# Substitutions in a minibinder against a Chloroflexota response regulator

The target was a Chloroflexota response regulator containing a CheY-like receiver domain and an HTH DNA-binding domain.

Target sequence (possibly a single domain): MKMIRVLIADDHALVRESVRAILANEGDIEIVATAGNGQEAIDLTASHHPDVVVMDISMPKMDGIHATEIIHSKQESTGIVILSMHVNAALIQQALRMGARGYVLKRQVTDELPKAIRAAYLGDVFLSSAIPASYLPR

Starting binder sequence: QRERLSKKEALKRFAMYIKREFEEEFGPFTEDEEYYYQRALRSIEEDNPNYMEYMRDFLRAIARPR

Modelled complex:
Amino acid sequence: MKMIRVLIADDHALVRESVRAILANEGDIEIVATAGNGQEAIDLTASHHPDVVVMDISMPKMDGIHATEIIHSKQESTGIVILSMHVNAALIQQALRMGARGYVLKRQVTDELPKAIRAAYLGDVFLSSAIPASYLPR
Amino acid sequence: QRERLSKKEALKRFAMYIKREFEEEFGPFTEDEEYYYQRALRSIEEDNPNYMEYMRDFLRAIARPR
């Protein structure tokens, strides 16, 4: 079984460790690094070469969309899944434009994050079921 | 400085964080939402081997449209 190598980027220890706990029962997913801010996420992605980065959008200083753009520009094969508290059309569309392959709400993380990680690994796009279709670009 | 938390402490704080953020945006939990929240917290405090399932139930309860 090929392990999907995942980096988790969030400035809250509670989120990083909760995501680790949620993914622990997924036999095909391995967490290879965690980052506490956007710049660290960029640096660790360059050094660890994860298949997927789970990027919290609410990190201070450098937002996750800017970090997404940088990682995507440097390592196009790396899938990026945004993790957010909020459904916001402009933010979702911007994340997709900057190269994200997923947008998952934190309140749906247990059911949707493993699916989003697998989709991003395969080059597909996953959007949380709570996101209205009208928010999607055509 | 990043702090590494135990799995159970992280999940407890995550549930509290989700409740705070949810109530800020959507108003107080309903009785049903509060029930699932408290059950998830209690399962973690009591070392219930199914605490992850109770956590999942809580998140599902608040993911539904109001």

None of these binders was made or assayed, and all structures and outcomes are computed predictions.

## The N-terminal loop and helix 1

The first design carried R13W in binder helix 1, where the arginine had rested against target L14. The substitution was predicted to compromise affinity, and the starting binder remained the parent. Tryptophan still touched target L14, and binder Y17 gained target V15, but binder F14 lost target L14 and binder R2 lost target R16 and its salt bridge to target E40. The bulky indole may have disturbed its neighbors' fit.

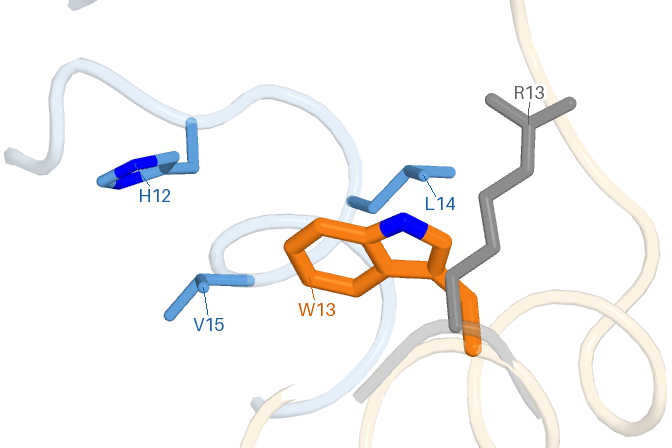
Close-up of R13W with target H12, L14 and V15, showing the old side chain in gray, the new one in orange and target residues in blue. Only one of the repeated predictions is pictured each time, with dashes for its possible hydrogen bonds; the text counts only contacts that most of the models share.

The next design combined E3D, R4M, R13V and E21F. In the binder's loop, E3 had grazed target A13 and R16, and R4 had formed a salt bridge with target E17 while lying near target R20. Binder R13 and E21 had touched target L14 and M85, respectively. The computed verdict was a severely impaired binder. No reliable complex emerged, and although losing the salt bridge may have contributed, no single substitution could be blamed.

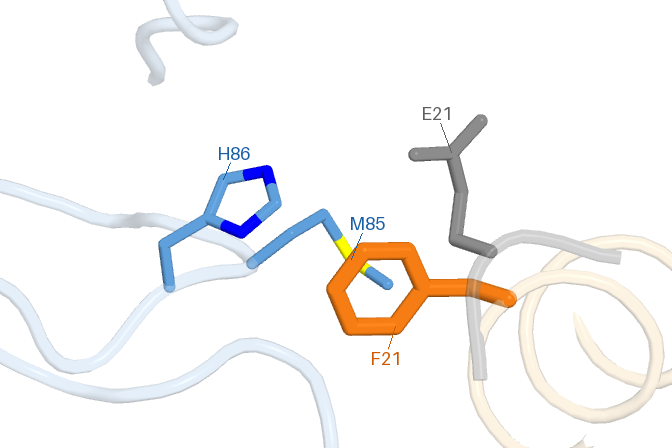
Close-up of E21F with target M85 and H86.

L5Y replaced a loop leucine that lay against target A13 and L14. In this variant, predicted recognition of the target was poorer than in the parent. Tyrosine contacted target L14 and E17, and binder Y17 gained target V15, while binder R2 and L11 lost target R16 and S18, respectively. The larger ring possibly shifted the loop and adjoining helix.

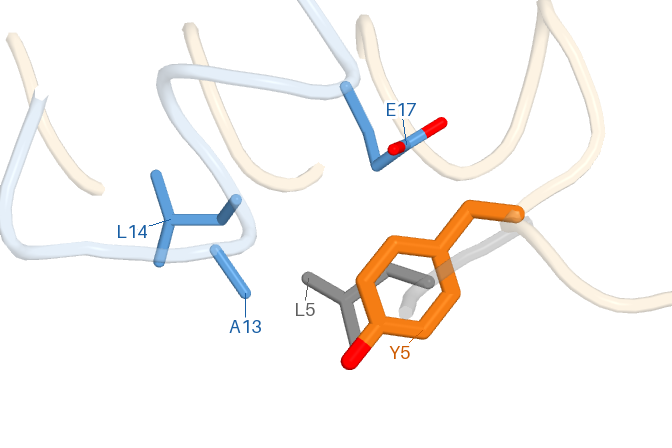
Close-up of L5Y with target A13, L14 and E17.

## Helices 1 and 3 around target K106 to D111

R60Y replaced a helix 3 arginine that formed a salt bridge with target D111. With this edit, the binder was expected to bind far less strongly. It could not be placed on the target with confidence, plausibly because a neutral ring could not pair with the aspartate's charge.

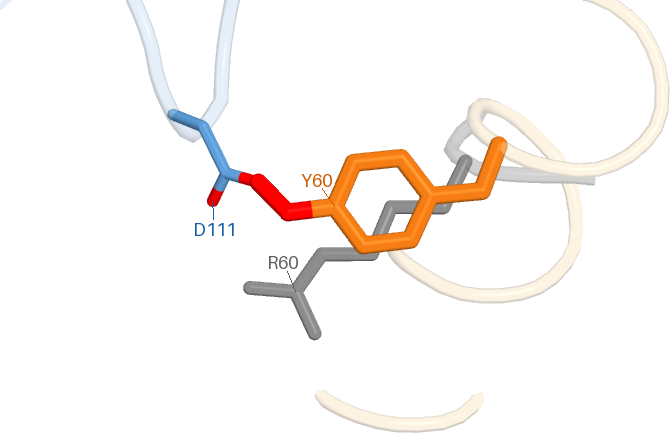
Close-up of R60Y with target D111.

F14V, I18Q, E21Y and A63Q were introduced together. Binder F14 had nestled among target L14, V15, S18 and V109. Binder I18 had touched target M85 and K106, binder E21 target M85, and binder A63 target Q108. The prediction was that this set greatly weakened binding. The binding mode was unresolved. Shrinking the phenylalanine and making position 18 polar could both have cost hydrophobic packing, but neither was tested alone.

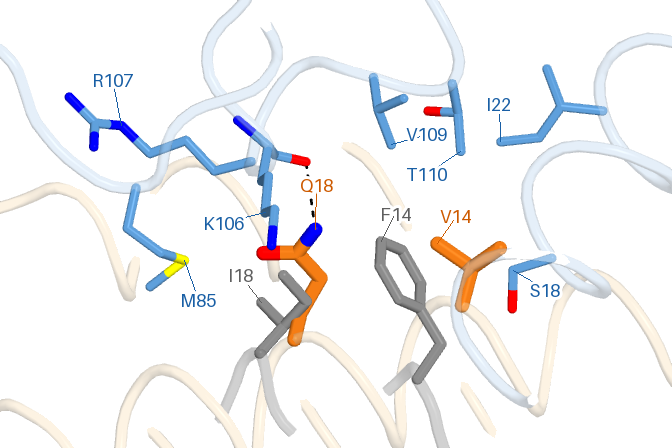
Close-up of F14V and I18Q with target S18, I22, M85, K106, R107, V109 and T110.

A63S added a hydroxyl to the helix 3 alanine beside target Q108. The substitution boosted predicted affinity, and this design became the parent. Serine exchanged that contact for a hydrogen bond to the backbone of target R107. Loops often leave backbone groups unpaired, and a short polar side chain was probably well placed to satisfy one here.

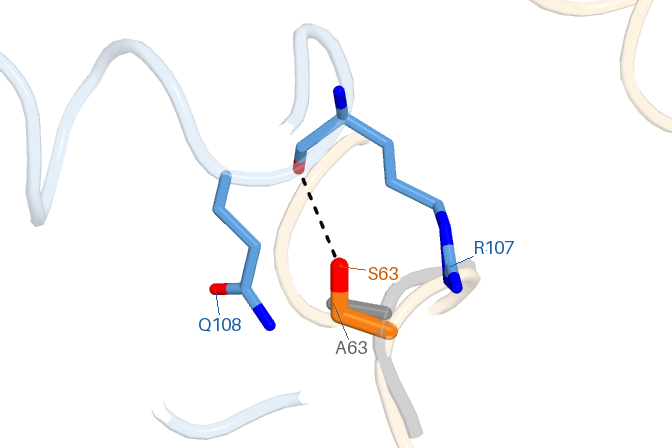
Close-up of A63S with target R107 and Q108.

Helix 1 then received R13L, M16Q, I18M and E25L. Binder R13 had touched target L14, binder M16 had no persistent partner, binder I18 had lain against target M85 and K106, and binder E25 had hydrogen-bonded to target H86. The modelled verdict was an improved binder, and all four substitutions were carried forward.

Binder L13 kept the contact with target L14, and binder Q16 still lacked a partner. Binder M18 reached target R107 as well as M85 and K106, and binder L25 covered target M85 and H86. Binder F26 and S63 also settled against target R107, while binder Y17 traded its packing against target M85 and K106 for V15. Broader nonpolar coverage of these target loops may explain the gain, although no substitution was isolated.

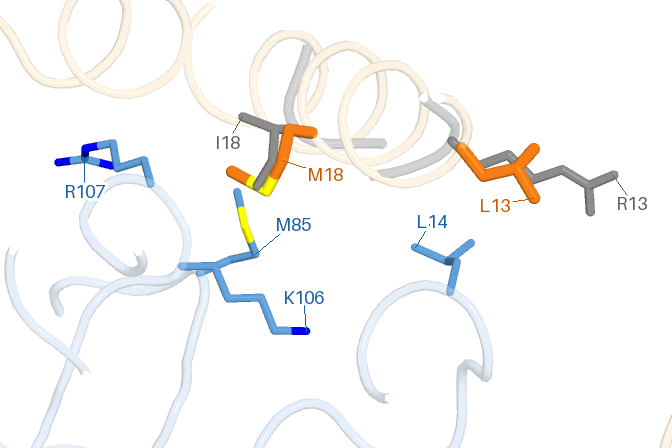
Close-up of I18M and R13L with target L14, M85, K106 and R107.

## The target helix from A13 to I22 and neighboring loops

M52F changed a helix 3 methionine that spanned target A21 and I22. In this variant, predicted recognition fell below that of the parent. Phenylalanine retained only target I22, suggesting that a flexible chain followed this helical surface better than a rigid ring.

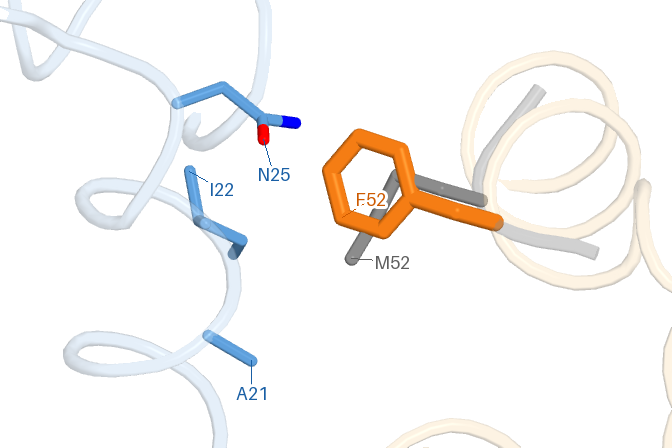
Close-up of M52F with target A21, I22 and N25.

Y17I replaced the helix 1 tyrosine that contacted target L14 and V15 and hydrogen-bonded to target K106. So edited, the binder was predicted to bind much less strongly. No dependable bound arrangement was found. Isoleucine lacks both the reach of the ring and its hydroxyl, and either loss could have mattered.

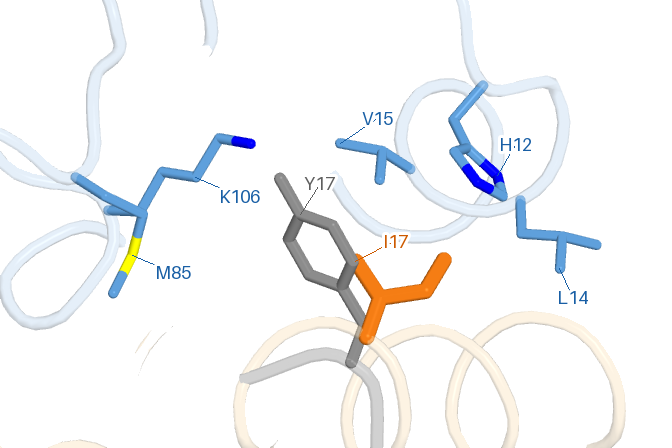
Close-up of Y17I with target H12, L14, V15, M85 and K106.

M18E altered the helix 1 methionine lying against target M85, K106 and R107. The expectation from modelling was that it sharply weakened binding. The geometry of the complex was uncertain. Despite the two basic neighbors, the site probably offered mainly methionine and the aliphatic stems of lysine and arginine, a costly setting for a carboxylate.

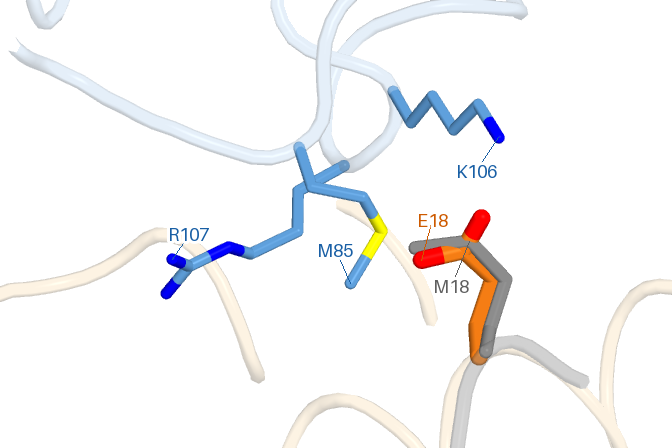
Close-up of M18E with target M85, K106 and R107.

Another design combined R4I, A10H, F14W and R60H. Binder R4 and R60 had formed salt bridges with target E17 and D111, respectively. Binder A10 had touched target E17 and made a backbone hydrogen bond to target S18, and binder F14 had sat among target L14, V15, S18 and V109. The computed verdict was a heavily impaired binder. New contacts could not be assigned, but lost charge pairs and crowding around target S18 were both plausible causes.

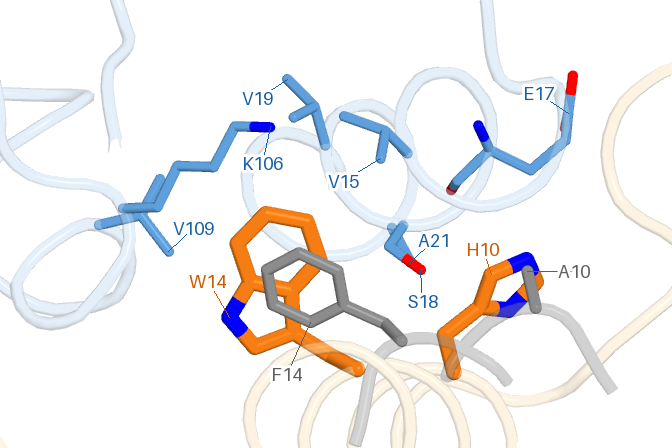
Close-up of F14W and A10H with target V15, E17, S18, V19, A21, K106 and V109.

L11A, Y17W, M52Y and R60M spanned both contacting helices. Binder L11 had touched target S18 and A21, and binder Y17 had engaged target L14, V15 and K106. Binder M52 had covered target A21 and I22, and binder R60 had paired with target D111. Predicted recognition in this variant was far poorer than in the parent. No trustworthy complex was obtained. The result agreed with the single substitutions at positions 17, 52 and 60, without revealing which change mattered most.

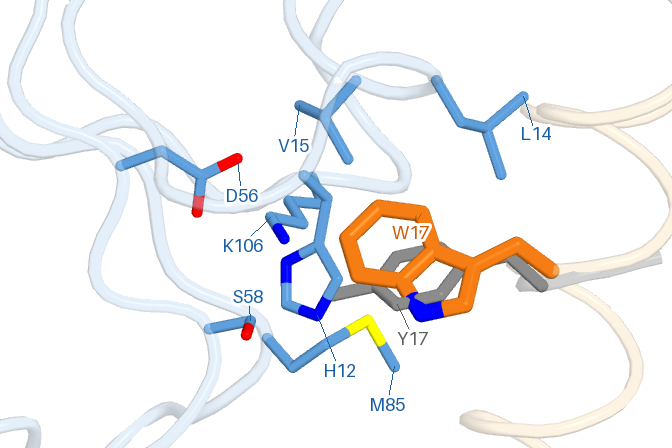
Close-up of Y17W with target H12, L14, V15, D56, S58, M85 and K106.

L13Y replaced the helix 1 leucine resting on target L14. With this substitution, the binder was expected to bind less strongly. Tyrosine kept that contact, but binder L5, F14 and F26 lost target A13, L14 and R107, respectively. As with R13W, an aromatic residue here appeared to ease binder F14 away from target L14.

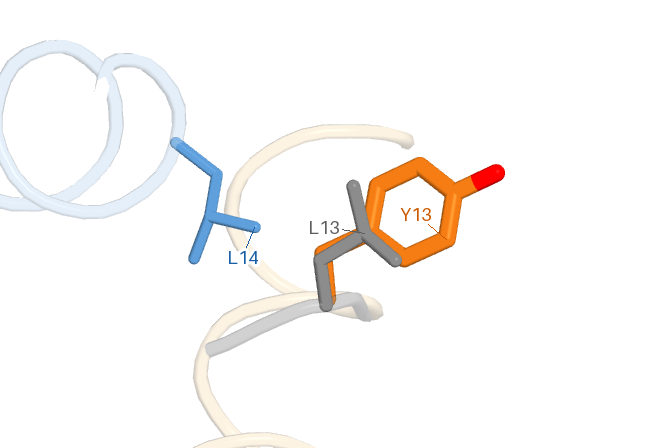
Close-up of L13Y with target L14.

A10G, L11F, E21R and R60A were applied together. Binder A10 had met target E17 and S18, binder L11 target S18 and A21, binder E21 target M85, and binder R60 target D111. The prediction was that the combination greatly weakened binding. Its placement on the target remained undefined. Glycine may have destabilized helix 1, and alanine could not form the salt bridge, but the individual effects were inseparable.

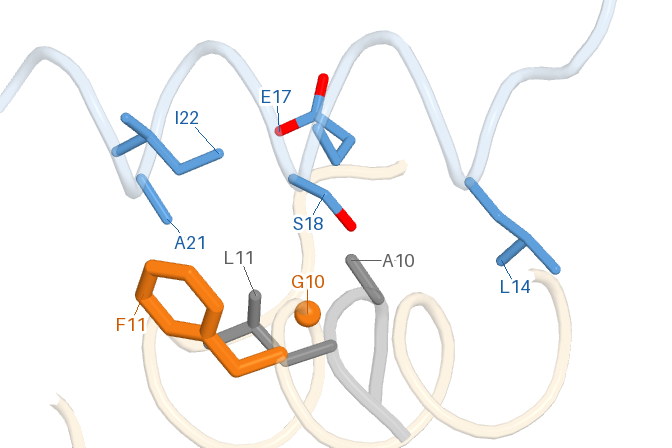
Close-up of L11F and A10G with target L14, E17, S18, A21 and I22.

## Contacts near target R107 and A21

L59D changed a helix 3 leucine that leaned on target R107 and T110. The substitution severely compromised predicted affinity. No bound structure could be assigned confidently. As with M18E, a nearby arginine apparently did not compensate for replacing nonpolar packing with an acid.

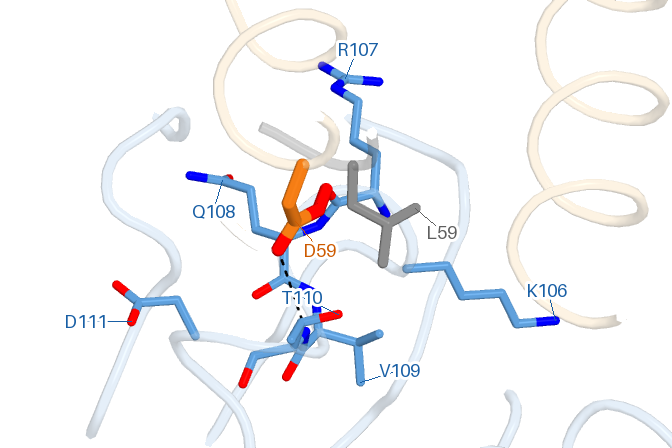
Close-up of L59D with target K106, R107, Q108, V109, T110 and D111.

K7P and I62L changed a helix 1 lysine touching target A21 and a helix 3 isoleucine touching target R107. The computed verdict was an improved binder, and both were retained. Proline only brushed target A21, and leucine kept target R107. Binder L5 exchanged target A13 for E17, while binder F26 and S63 no longer packed against target R107. These contacts did not explain the gain. Proline may have steadied the start of helix 1, or leucine may have favored helix 3, but neither was tested alone.

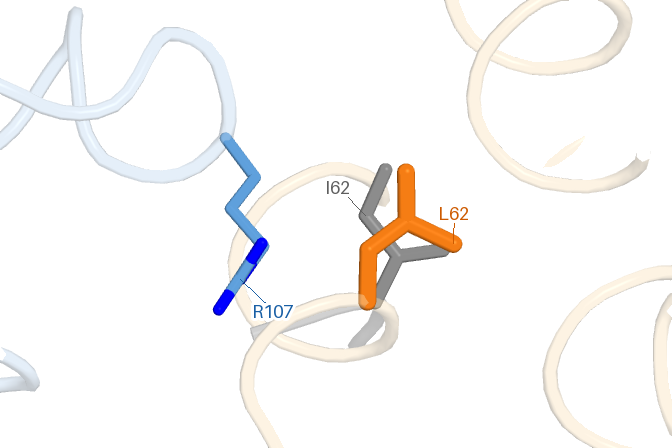
Close-up of I62L with target R107.

## The whole interface

The best design carried K7P, R13L, M16Q, I18M, E25L, I62L and A63S. It was predicted to bind far better than the starting binder, through a confidently modelled interface.

Final binder sequence: QRERLSPKEALKLFAQYMKREFEELFGPFTEDEEYYYQRALRSIEEDNPNYMEYMRDFLRALSRPR

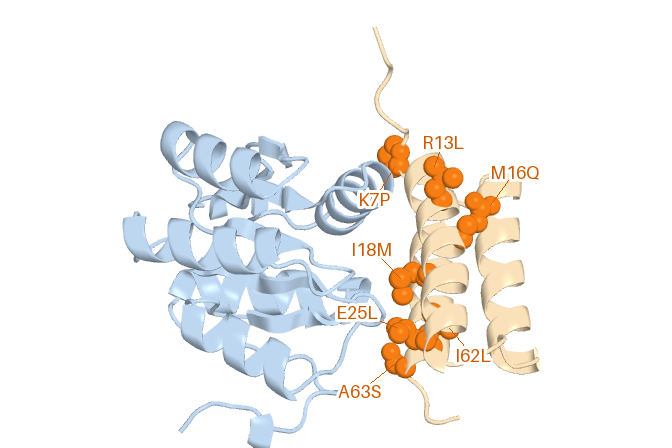
The whole final complex, with the target in pale blue, the binder in pale orange and side chains that differ from the start as orange spheres.

The predictions favored a largely nonpolar face on binder helix 1. It centered on F14, set among target L14, V15, S18 and V109, and on binder Y17, which combined ring packing with a hydrogen bond to target K106. Binder L5, A10, L11 and L13, together with M52 from helix 3, supplied small or flexible nonpolar side chains along the target helix from A13 to I22. Binder M18 and L25 extended this surface over target M85, H86, K106 and R107, although they entered only as part of a group.

On helix 3, the predictions favored leucines at 59 and 62 against target R107, a serine at 63 bonding to that residue's backbone, and an arginine at 60 opposite target D111. In the final model, binder R56 also paired with target D111, and binder R4 with target E17.

The predictions disfavored aromatic replacements at binder positions 5, 13 and 52, acids at 18 and 59, and the loss of Y17 or R60. Replacing binder F14 also looked unfavorable, but that evidence came only from designs with several substitutions.